A tryptophan on a long, largely helical stretch near the C-terminus was the most distinctive residue of this site on a DUF433 domain-containing protein from Planctomycetia. The binder was a 93-residue, four-helix miniprotein. Nothing was tested in the laboratory: all structures and effects on binding were model predictions.

Target sequence: MTEATPEYVTQTSEGACRIAGTRVSLDSIVHAYWDGRMPEAIAADFPTLSVEQVHGAIAFYLRNKAQIDRHIREQKTRWQSLQRESTDKHGALLKRLRESSRQPTQE

Starting binder sequence: SEFEEIIKEVKQVMKELIQKIIKKGGLPDAVEDMRKLIKLFVKLIREKDKGKITSETAEKYIRQIKKIAKDSKAARFIGDLMIEYIKAFFLNQ

A model of the two together, with the target as the first chain:
Amino acid sequence: MTEATPEYVTQTSEGACRIAGTRVSLDSIVHAYWDGRMPEAIAADFPTLSVEQVHGAIAFYLRNKAQIDRHIREQKTRWQSLQRESTDKHGALLKRLRESSRQPTQE
Amino acid sequence: SEFEEIIKEVKQVMKELIQKIIKKGGLPDAVEDMRKLIKLFVKLIREKDKGKITSETAEKYIRQIKKIAKDSKAARFIGDLMIEYIKAFFLNQ
């Protein structure tokens, strides 16, 4: 079992789904679909994708809807938590940097 | 100096954040952009250490960061942080 490639969607070792042969995330296509955009309109926004590839991605999504919906929700939560933690840490560093760099023309 | 120590900490924390995004953020589309951004940031810090940063050079780096960061949420978040650091470094005159 060595030659099967998902026809429209591939998955990385970390579980991320991409449109086969491209850097385009399945999540991006799913978000556009959720916004009510027709496949032809989605393809216009992603020039590296054919309309066939967009339809294939949507079909894959619909076939795996519950799993993919949960994945996207969990990723959003994880991303928001990471952003909050990072904003706090980097905000403190920015404050310290600004206070110590009162005159930027001095080394 | 204290300023130089803060810059070293910024470099370290930024590298750690980018690594967390690559490994745990679930945003694989941004991986190459993250690598481009950190390379650019490290170059900026190196040039600062050599005393080669002017306001014109800083604006050039900001434009390059915006260009790399325009298409994904993760890249925009990192790019915005980098730009804030650059502004803090140069806008306190």

Each step edited the baseline, the best design up to that point, and was compared with it. All edits were in the binder.

## Step 1: positions 26, 33 and 81

Glycine 26 to asparagine, aspartate 33 to phenylalanine and leucine 81 to isoleucine were combined. The old residues had, respectively, grazed target Gln75, grazed Arg23 and packed against His90. The variant ranked far worse and could not be placed reliably on the target, so no single edit could be blamed.

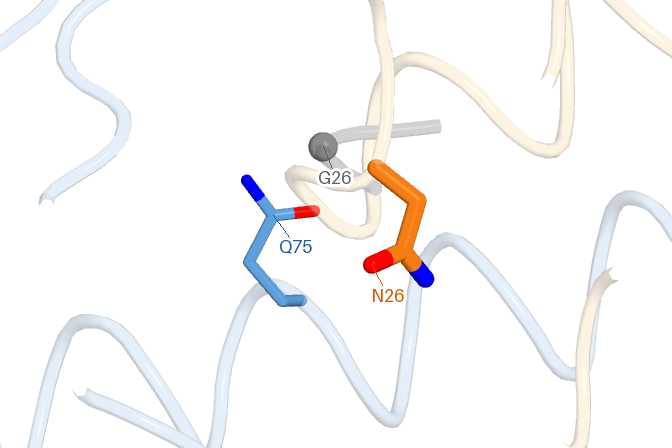
Glycine 26 to asparagine near target Gln75, overlaid on the baseline pose, with the old side chain gray, the new one orange and target residues blue. These views use one predicted model apiece and draw its polar contacts as dashes; a bond that most other predictions lack is treated as absent in the text.

## Step 2: positions 6, 9 and 77

The edits were isoleucine 6 to tyrosine, glutamate 9 to tryptophan and phenylalanine 77 to asparagine. Ile6 had touched target Arg96 and Leu97, Glu9 had touched Leu93 and salt-bridged Arg96, and Phe77 had covered Trp79, Gln83 and Ser86. The modelled interaction became much weaker, with no dependable pose. Losing both a charge pair and aromatic packing may have been responsible.

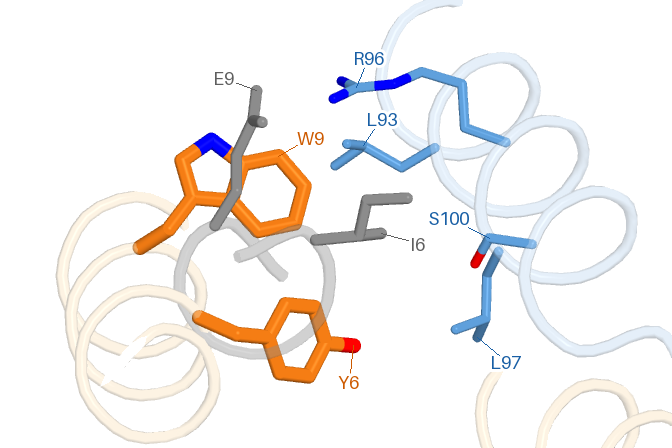
Isoleucine 6 to tyrosine and glutamate 9 to tryptophan, overlaid on the baseline pose beside target Leu93, Arg96, Leu97 and Ser100.

## Step 3: positions 3 and 28

Phenylalanine 3 to lysine replaced a ring lying against target Leu97 and Ser101. Proline 28 to lysine replaced a residue that touched target Ala16 and made a backbone hydrogen bond to Arg18. The ranking was essentially unchanged, and the baseline stayed. Lys3 still met Leu97 and hydrogen-bonded to Ser101, while Lys28 lay along target Glu14, Gly15 and Ala16, so gains and losses may have cancelled.

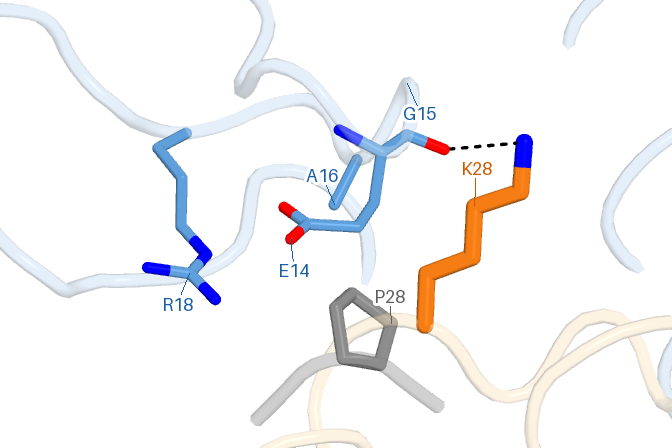
Proline 28 to lysine with target Glu14, Gly15, Ala16 and Arg18.

## Step 4: positions 13 and 89

Valine 13 to methionine was paired with phenylalanine 89 to alanine. Val13 had nestled against target Lys89, His90 and Leu93, whereas Phe89 had no persistent target contact. The pair came out far behind in the prediction, leaving no trustworthy complex from which to read a cause.

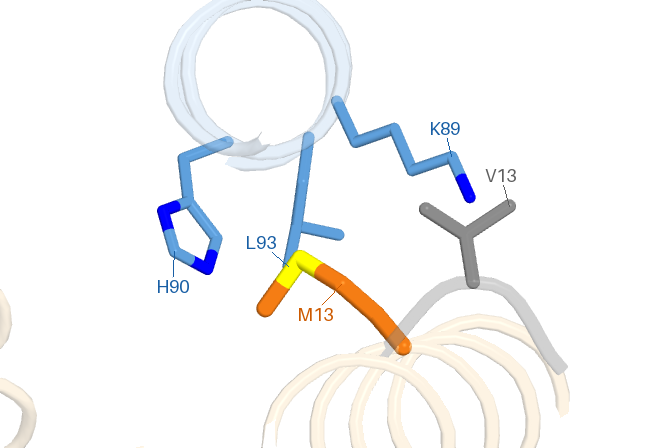
Valine 13 to methionine with target Lys89, His90 and Leu93.

## Step 5: positions 13, 81 and 85

Valine 13 to methionine was tried with leucine 81 to asparagine and tyrosine 85 to serine. All three old residues had touched target His90; Tyr85 had also hydrogen-bonded to it and reached Leu94. This set was predicted to weaken binding greatly, and its placement was uncertain. Smaller, polar side chains may have left the histidine poorly covered.

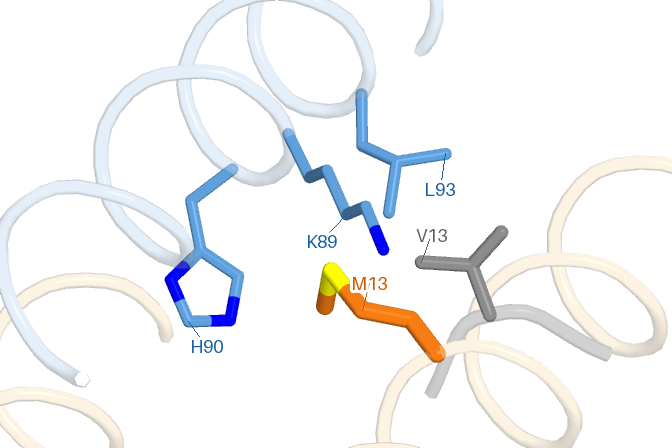
Valine 13 to methionine beside target Lys89, His90 and Leu93.

## Step 6: position 81

Leucine 81 to asparagine was made alone, at a residue that had rested on target His90. It ranked far worse and gave no reliable pose. The starting design apparently depended on this nonpolar contact, since asparagine is similar in size but costly to bury without hydrogen-bond partners.

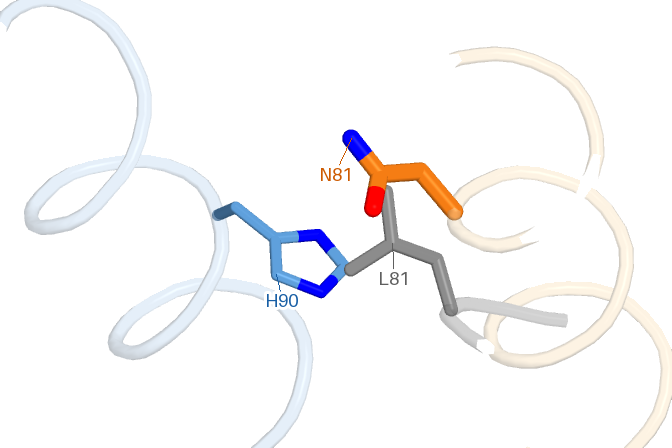
Leucine 81 to asparagine next to target His90.

## Step 7: positions 3, 77 and 90

This step combined phenylalanine 3 to tyrosine, phenylalanine 77 to proline and phenylalanine 90 to leucine. Phe3 had touched target Leu97 and Ser101, Phe77 had touched Trp79, Gln83 and Ser86, and Phe90 had no lasting partner. The edits were expected to reduce affinity sharply, and no convincing pose emerged. As in step 2, the ring facing Trp79 was gone, and proline may also have distorted helix 4.

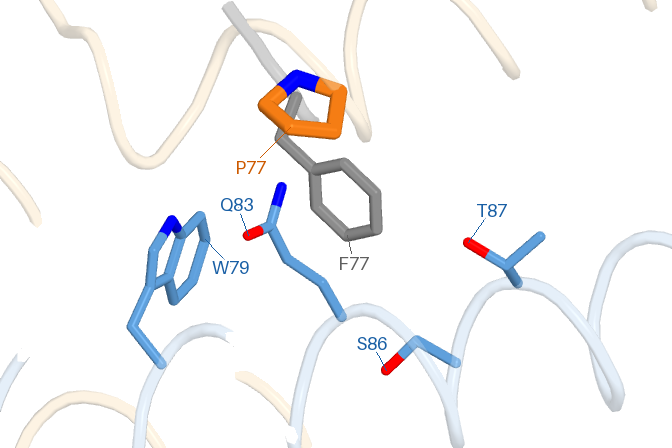
Phenylalanine 77 to proline, overlaid on the baseline pose near target Trp79, Gln83, Ser86 and Thr87.

## Step 8: position 73

Lysine 73 to asparagine altered a residue at the start of helix 4 that only brushed target Trp79. The variant ranked worse and was not placed with confidence. So marginal a contact did not explain the loss.

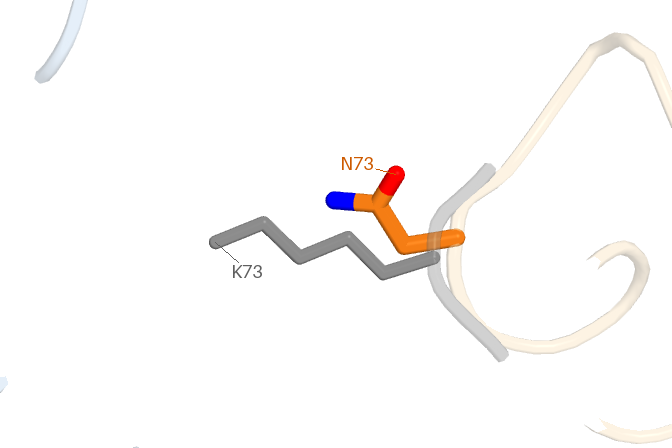
Lysine 73 to asparagine, overlaid on the baseline pose, with no target residue near enough to draw.

## Step 9: positions 21 and 89

Isoleucine 21 to tyrosine accompanied phenylalanine 89 to aspartate. Ile21 had packed against target Trp79 and Leu82, while Phe89 made no regular contact. The modelled interaction weakened greatly, and the pose was unresolved. Tyrosine may have crowded the hydrophobic patch, or aspartate may have unsettled the binder itself.

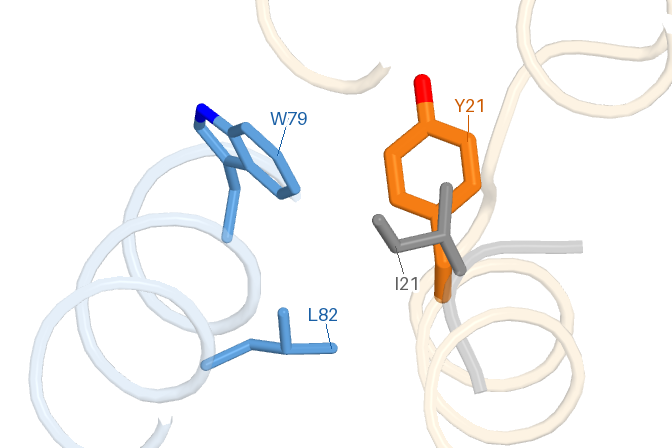
Isoleucine 21 to tyrosine, overlaid on the baseline pose against target Trp79 and Leu82.

## Step 10: positions 25, 28 and 73

Glycine 25 to phenylalanine, proline 28 to lysine and lysine 73 to proline were made together. Gly25 had skimmed target Gln75, Pro28 had contacted Ala16 and Arg18, and Lys73 had brushed Trp79. The variant came out ahead in the prediction and became the baseline.

Phe25 now packed against target Gln75, Arg78 and Trp79, and Pro73 also met Trp79, whereas Lys28 only grazed Glu14. The pose shifted: binder Glu16 and Lys24 gained salt bridges to target Lys89 and Glu85, while binder Phe3 and Ile6 lost their packing on Leu97. Enclosing the tryptophan's broad ring with nonpolar surface was a plausible reason, though no edit was isolated.

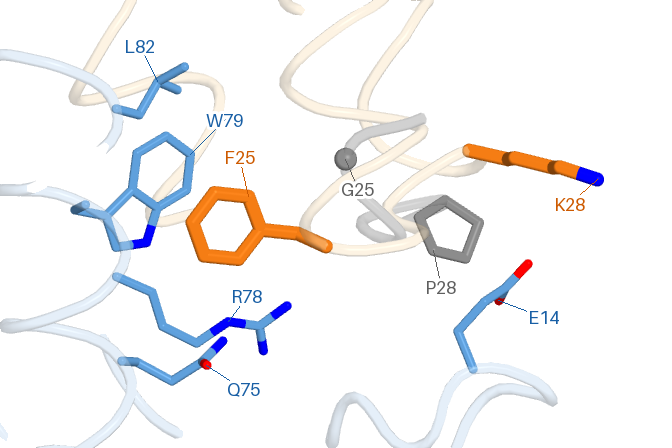
Glycine 25 to phenylalanine and proline 28 to lysine, with the old binder overlaid on the new pose, near target Glu14, Gln75, Arg78, Trp79 and Leu82.

## Step 11: positions 29 and 73

Aspartate 29 to glutamate lengthened the salt-bridge partner of target Arg18, and proline 73 to methionine replaced a contact with target Trp79. Together they were predicted to weaken binding, and neither was kept. Both interactions survived, and binder Lys70 gained a hydrogen bond to the target Asp45 backbone, so the contacts offered no explanation. The longer side chains may have cost more to immobilize.

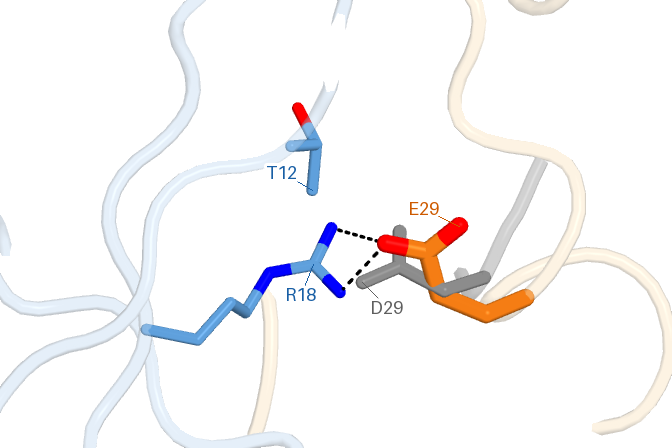
Aspartate 29 to glutamate with target Thr12 and Arg18.

## Step 12: positions 6, 33 and 88

The edits were isoleucine 6 to arginine, aspartate 33 to lysine and alanine 88 to valine. Ile6 had lightly touched target Arg96, Leu97 and Ser100, Asp33 had salt-bridged Arg23, and Ala88 had met Arg98 and made a backbone hydrogen bond to Ser101. The prediction came out about level, leaving the baseline in place. In a shifted pose, Lys33 had no stable partner, but Arg6 and Val88 both reached Leu97, perhaps offsetting the lost bridge.

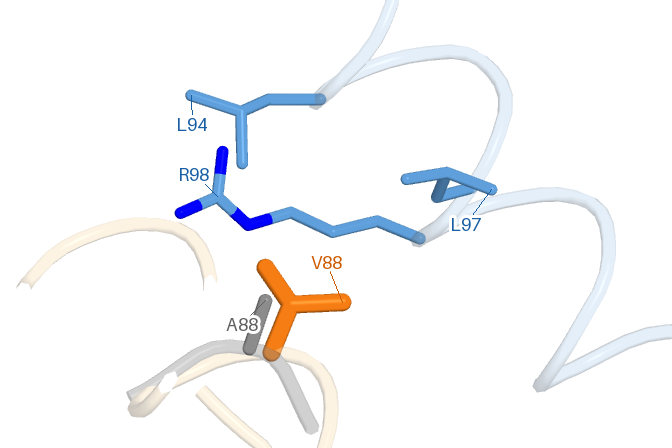
Alanine 88 to valine, with the old binder overlaid on the new pose, near target Leu94, Leu97 and Arg98.

## Step 13: position 13

Valine 13 to methionine was tested alone, with Val13 now resting on target Leu93. The edit ranked worse and was dropped. Met13 lay against target Lys89 and His90 instead, binder Phe25 lost target Gln75, and binder Asp29 approached the like-charged target Glu14. In this setting, the longer side chain seemed to disturb the fit.

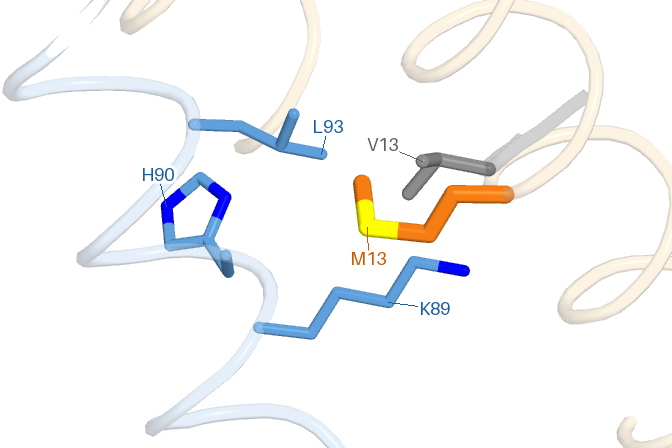
Valine 13 to methionine among target Lys89, His90 and Leu93.

## Step 14: positions 72 and 81

Serine 72 to asparagine was paired with leucine 81 to asparagine. Ser72, in a loop, had grazed target Ser25 and Ser28, and Leu81 had packed against His90. The pair was expected to enhance affinity and was carried forward.

Asn81 kept the His90 contact and added a hydrogen bond to it, while Asn72 only skimmed target Arg23, Ser25 and Ser28. The contrast with step 6 suggested that the revised pose let the amide find a partner, although Asn72 may also have contributed.

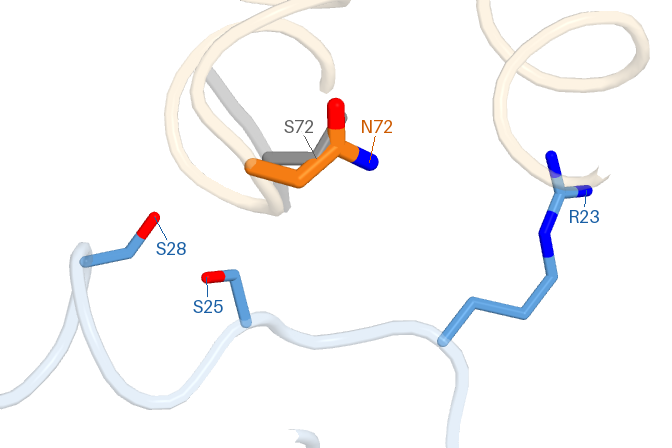
Serine 72 to asparagine near target Arg23, Ser25 and Ser28.

## Step 15: positions 25 and 29

Phenylalanine 25 to tyrosine came with aspartate 29 to isoleucine. Phe25 had lain against target Gln75, Arg78 and Trp79, while Asp29 had salt-bridged Arg18 and made a backbone hydrogen bond to Arg23. The design fell far behind in the prediction, lacking a credible pose, and was discarded. Isoleucine could not pair with the arginine, a likely cost, but the added hydroxyl may also have fitted poorly.

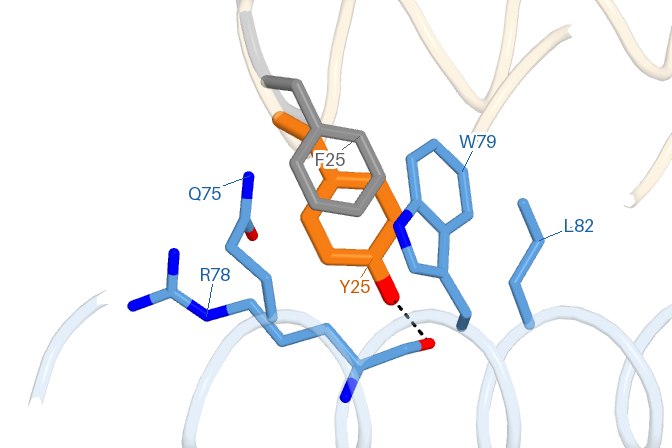
Phenylalanine 25 to tyrosine with target Gln75, Arg78, Trp79 and Leu82.

## Step 16: position 71

Aspartate 71 to leucine changed a helix 3 residue whose backbone hydrogen-bonded to target Ser25 and Ser28. The modelled interaction became stronger, and this design became the baseline.

Leu71 kept only the Ser25 bond. Elsewhere, binder Lys20 gained a salt bridge to target Glu85 and binder Ile45 reached Leu97, while the bridge to target Lys89 disappeared. Leucine gained no direct packing, so the benefit may have come from removing a charge near the interface or from resettling the helices.

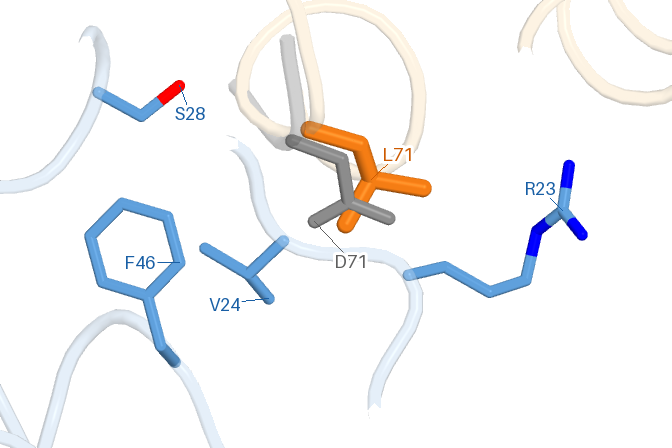
Aspartate 71 to leucine near target Arg23, Val24, Ser28 and Phe46.

## Step 17: positions 13 and 89

Valine 13 to methionine and phenylalanine 89 to alanine, the pair from step 4, were applied to this baseline. Val13 now touched target His90 and Leu93, and Phe89 touched Arg98. The pair ranked better and was retained.

Met13 kept both contacts and extended to target Leu94, while Ala89 still met Arg98. Methionine's flexible, nonpolar chain probably suited the leucine patch in this pose. Given steps 4, 5 and 13, any benefit appeared to depend on the surrounding edits, possibly including Ala89.

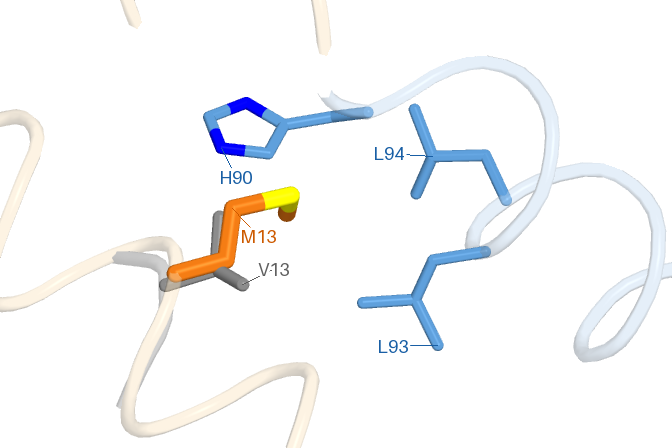
Valine 13 to methionine with target His90, Leu93 and Leu94.

## Step 18: positions 9 and 81

Glutamate 9 to tryptophan was combined with asparagine 81 to phenylalanine. Glu9 had touched target Leu93 and salt-bridged Arg96, and Asn81 by then hydrogen-bonded to Gln83. The edits were predicted to weaken binding greatly and were rejected.

Trp9 lay against target Ala92, Leu93 and Arg96, and Phe81 against His90 and Leu93. Both polar interactions were lost, as was the contact between binder Met13 and target Leu94. The added bulk apparently did not compensate.

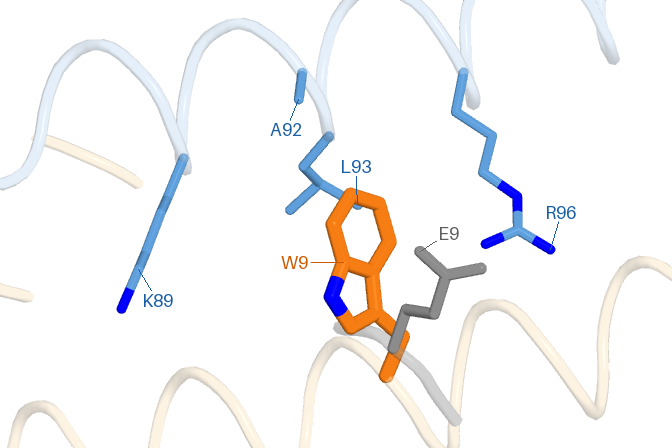
Glutamate 9 to tryptophan with target Lys89, Ala92, Leu93 and Arg96.

## The final design

The best design was that of step 17, which ranked far better than the start and had a confidently predicted interface. It carried Met13, Phe25, Lys28, Leu71, Asn72, Pro73, Asn81 and Ala89.

Final binder sequence: SEFEEIIKEVKQMMKELIQKIIKKFGLKDAVEDMRKLIKLFVKLIREKDKGKITSETAEKYIRQIKKIAKLNPAARFIGDNMIEYIKAAFLNQ

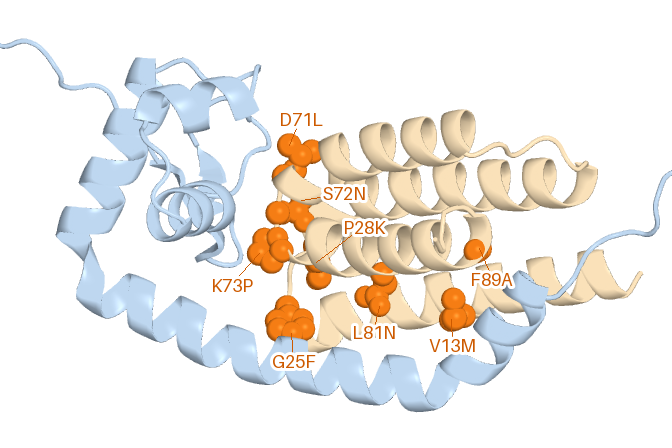
The final complex, with the target pale blue, the binder pale orange and side chains that differ from the start as orange spheres.

## What the predictions favored

The predictions favored a nonpolar enclosure for target Trp79, built from binder Ile21, Phe25, Leu27, Pro73 and Phe77. They also favored hydrophobic cover along the target's leucines: binder Leu17 on Leu82, Val10 and Met13 on Leu93, and Ile6, Phe41, Ile45 and Tyr85 on Leu97. Leucine was preferred to aspartate at binder position 71.

Around this core, binder Glu9, Asp29 and Asp33 paired with target Arg96, Arg18 and Arg23, binder Glu4 and Asp49 with Arg102, and binder Lys20 with Glu85. The Arg23 bridge appeared dispensable in one combination. Binder Met13 and the hydrogen-bonding Asn81 were favored only in combination, after the pose had shifted.

The predictions argued against removing the ring at binder position 77, placing tryptophan at 9, or replacing the short acid at 29, although each was tested only alongside other edits.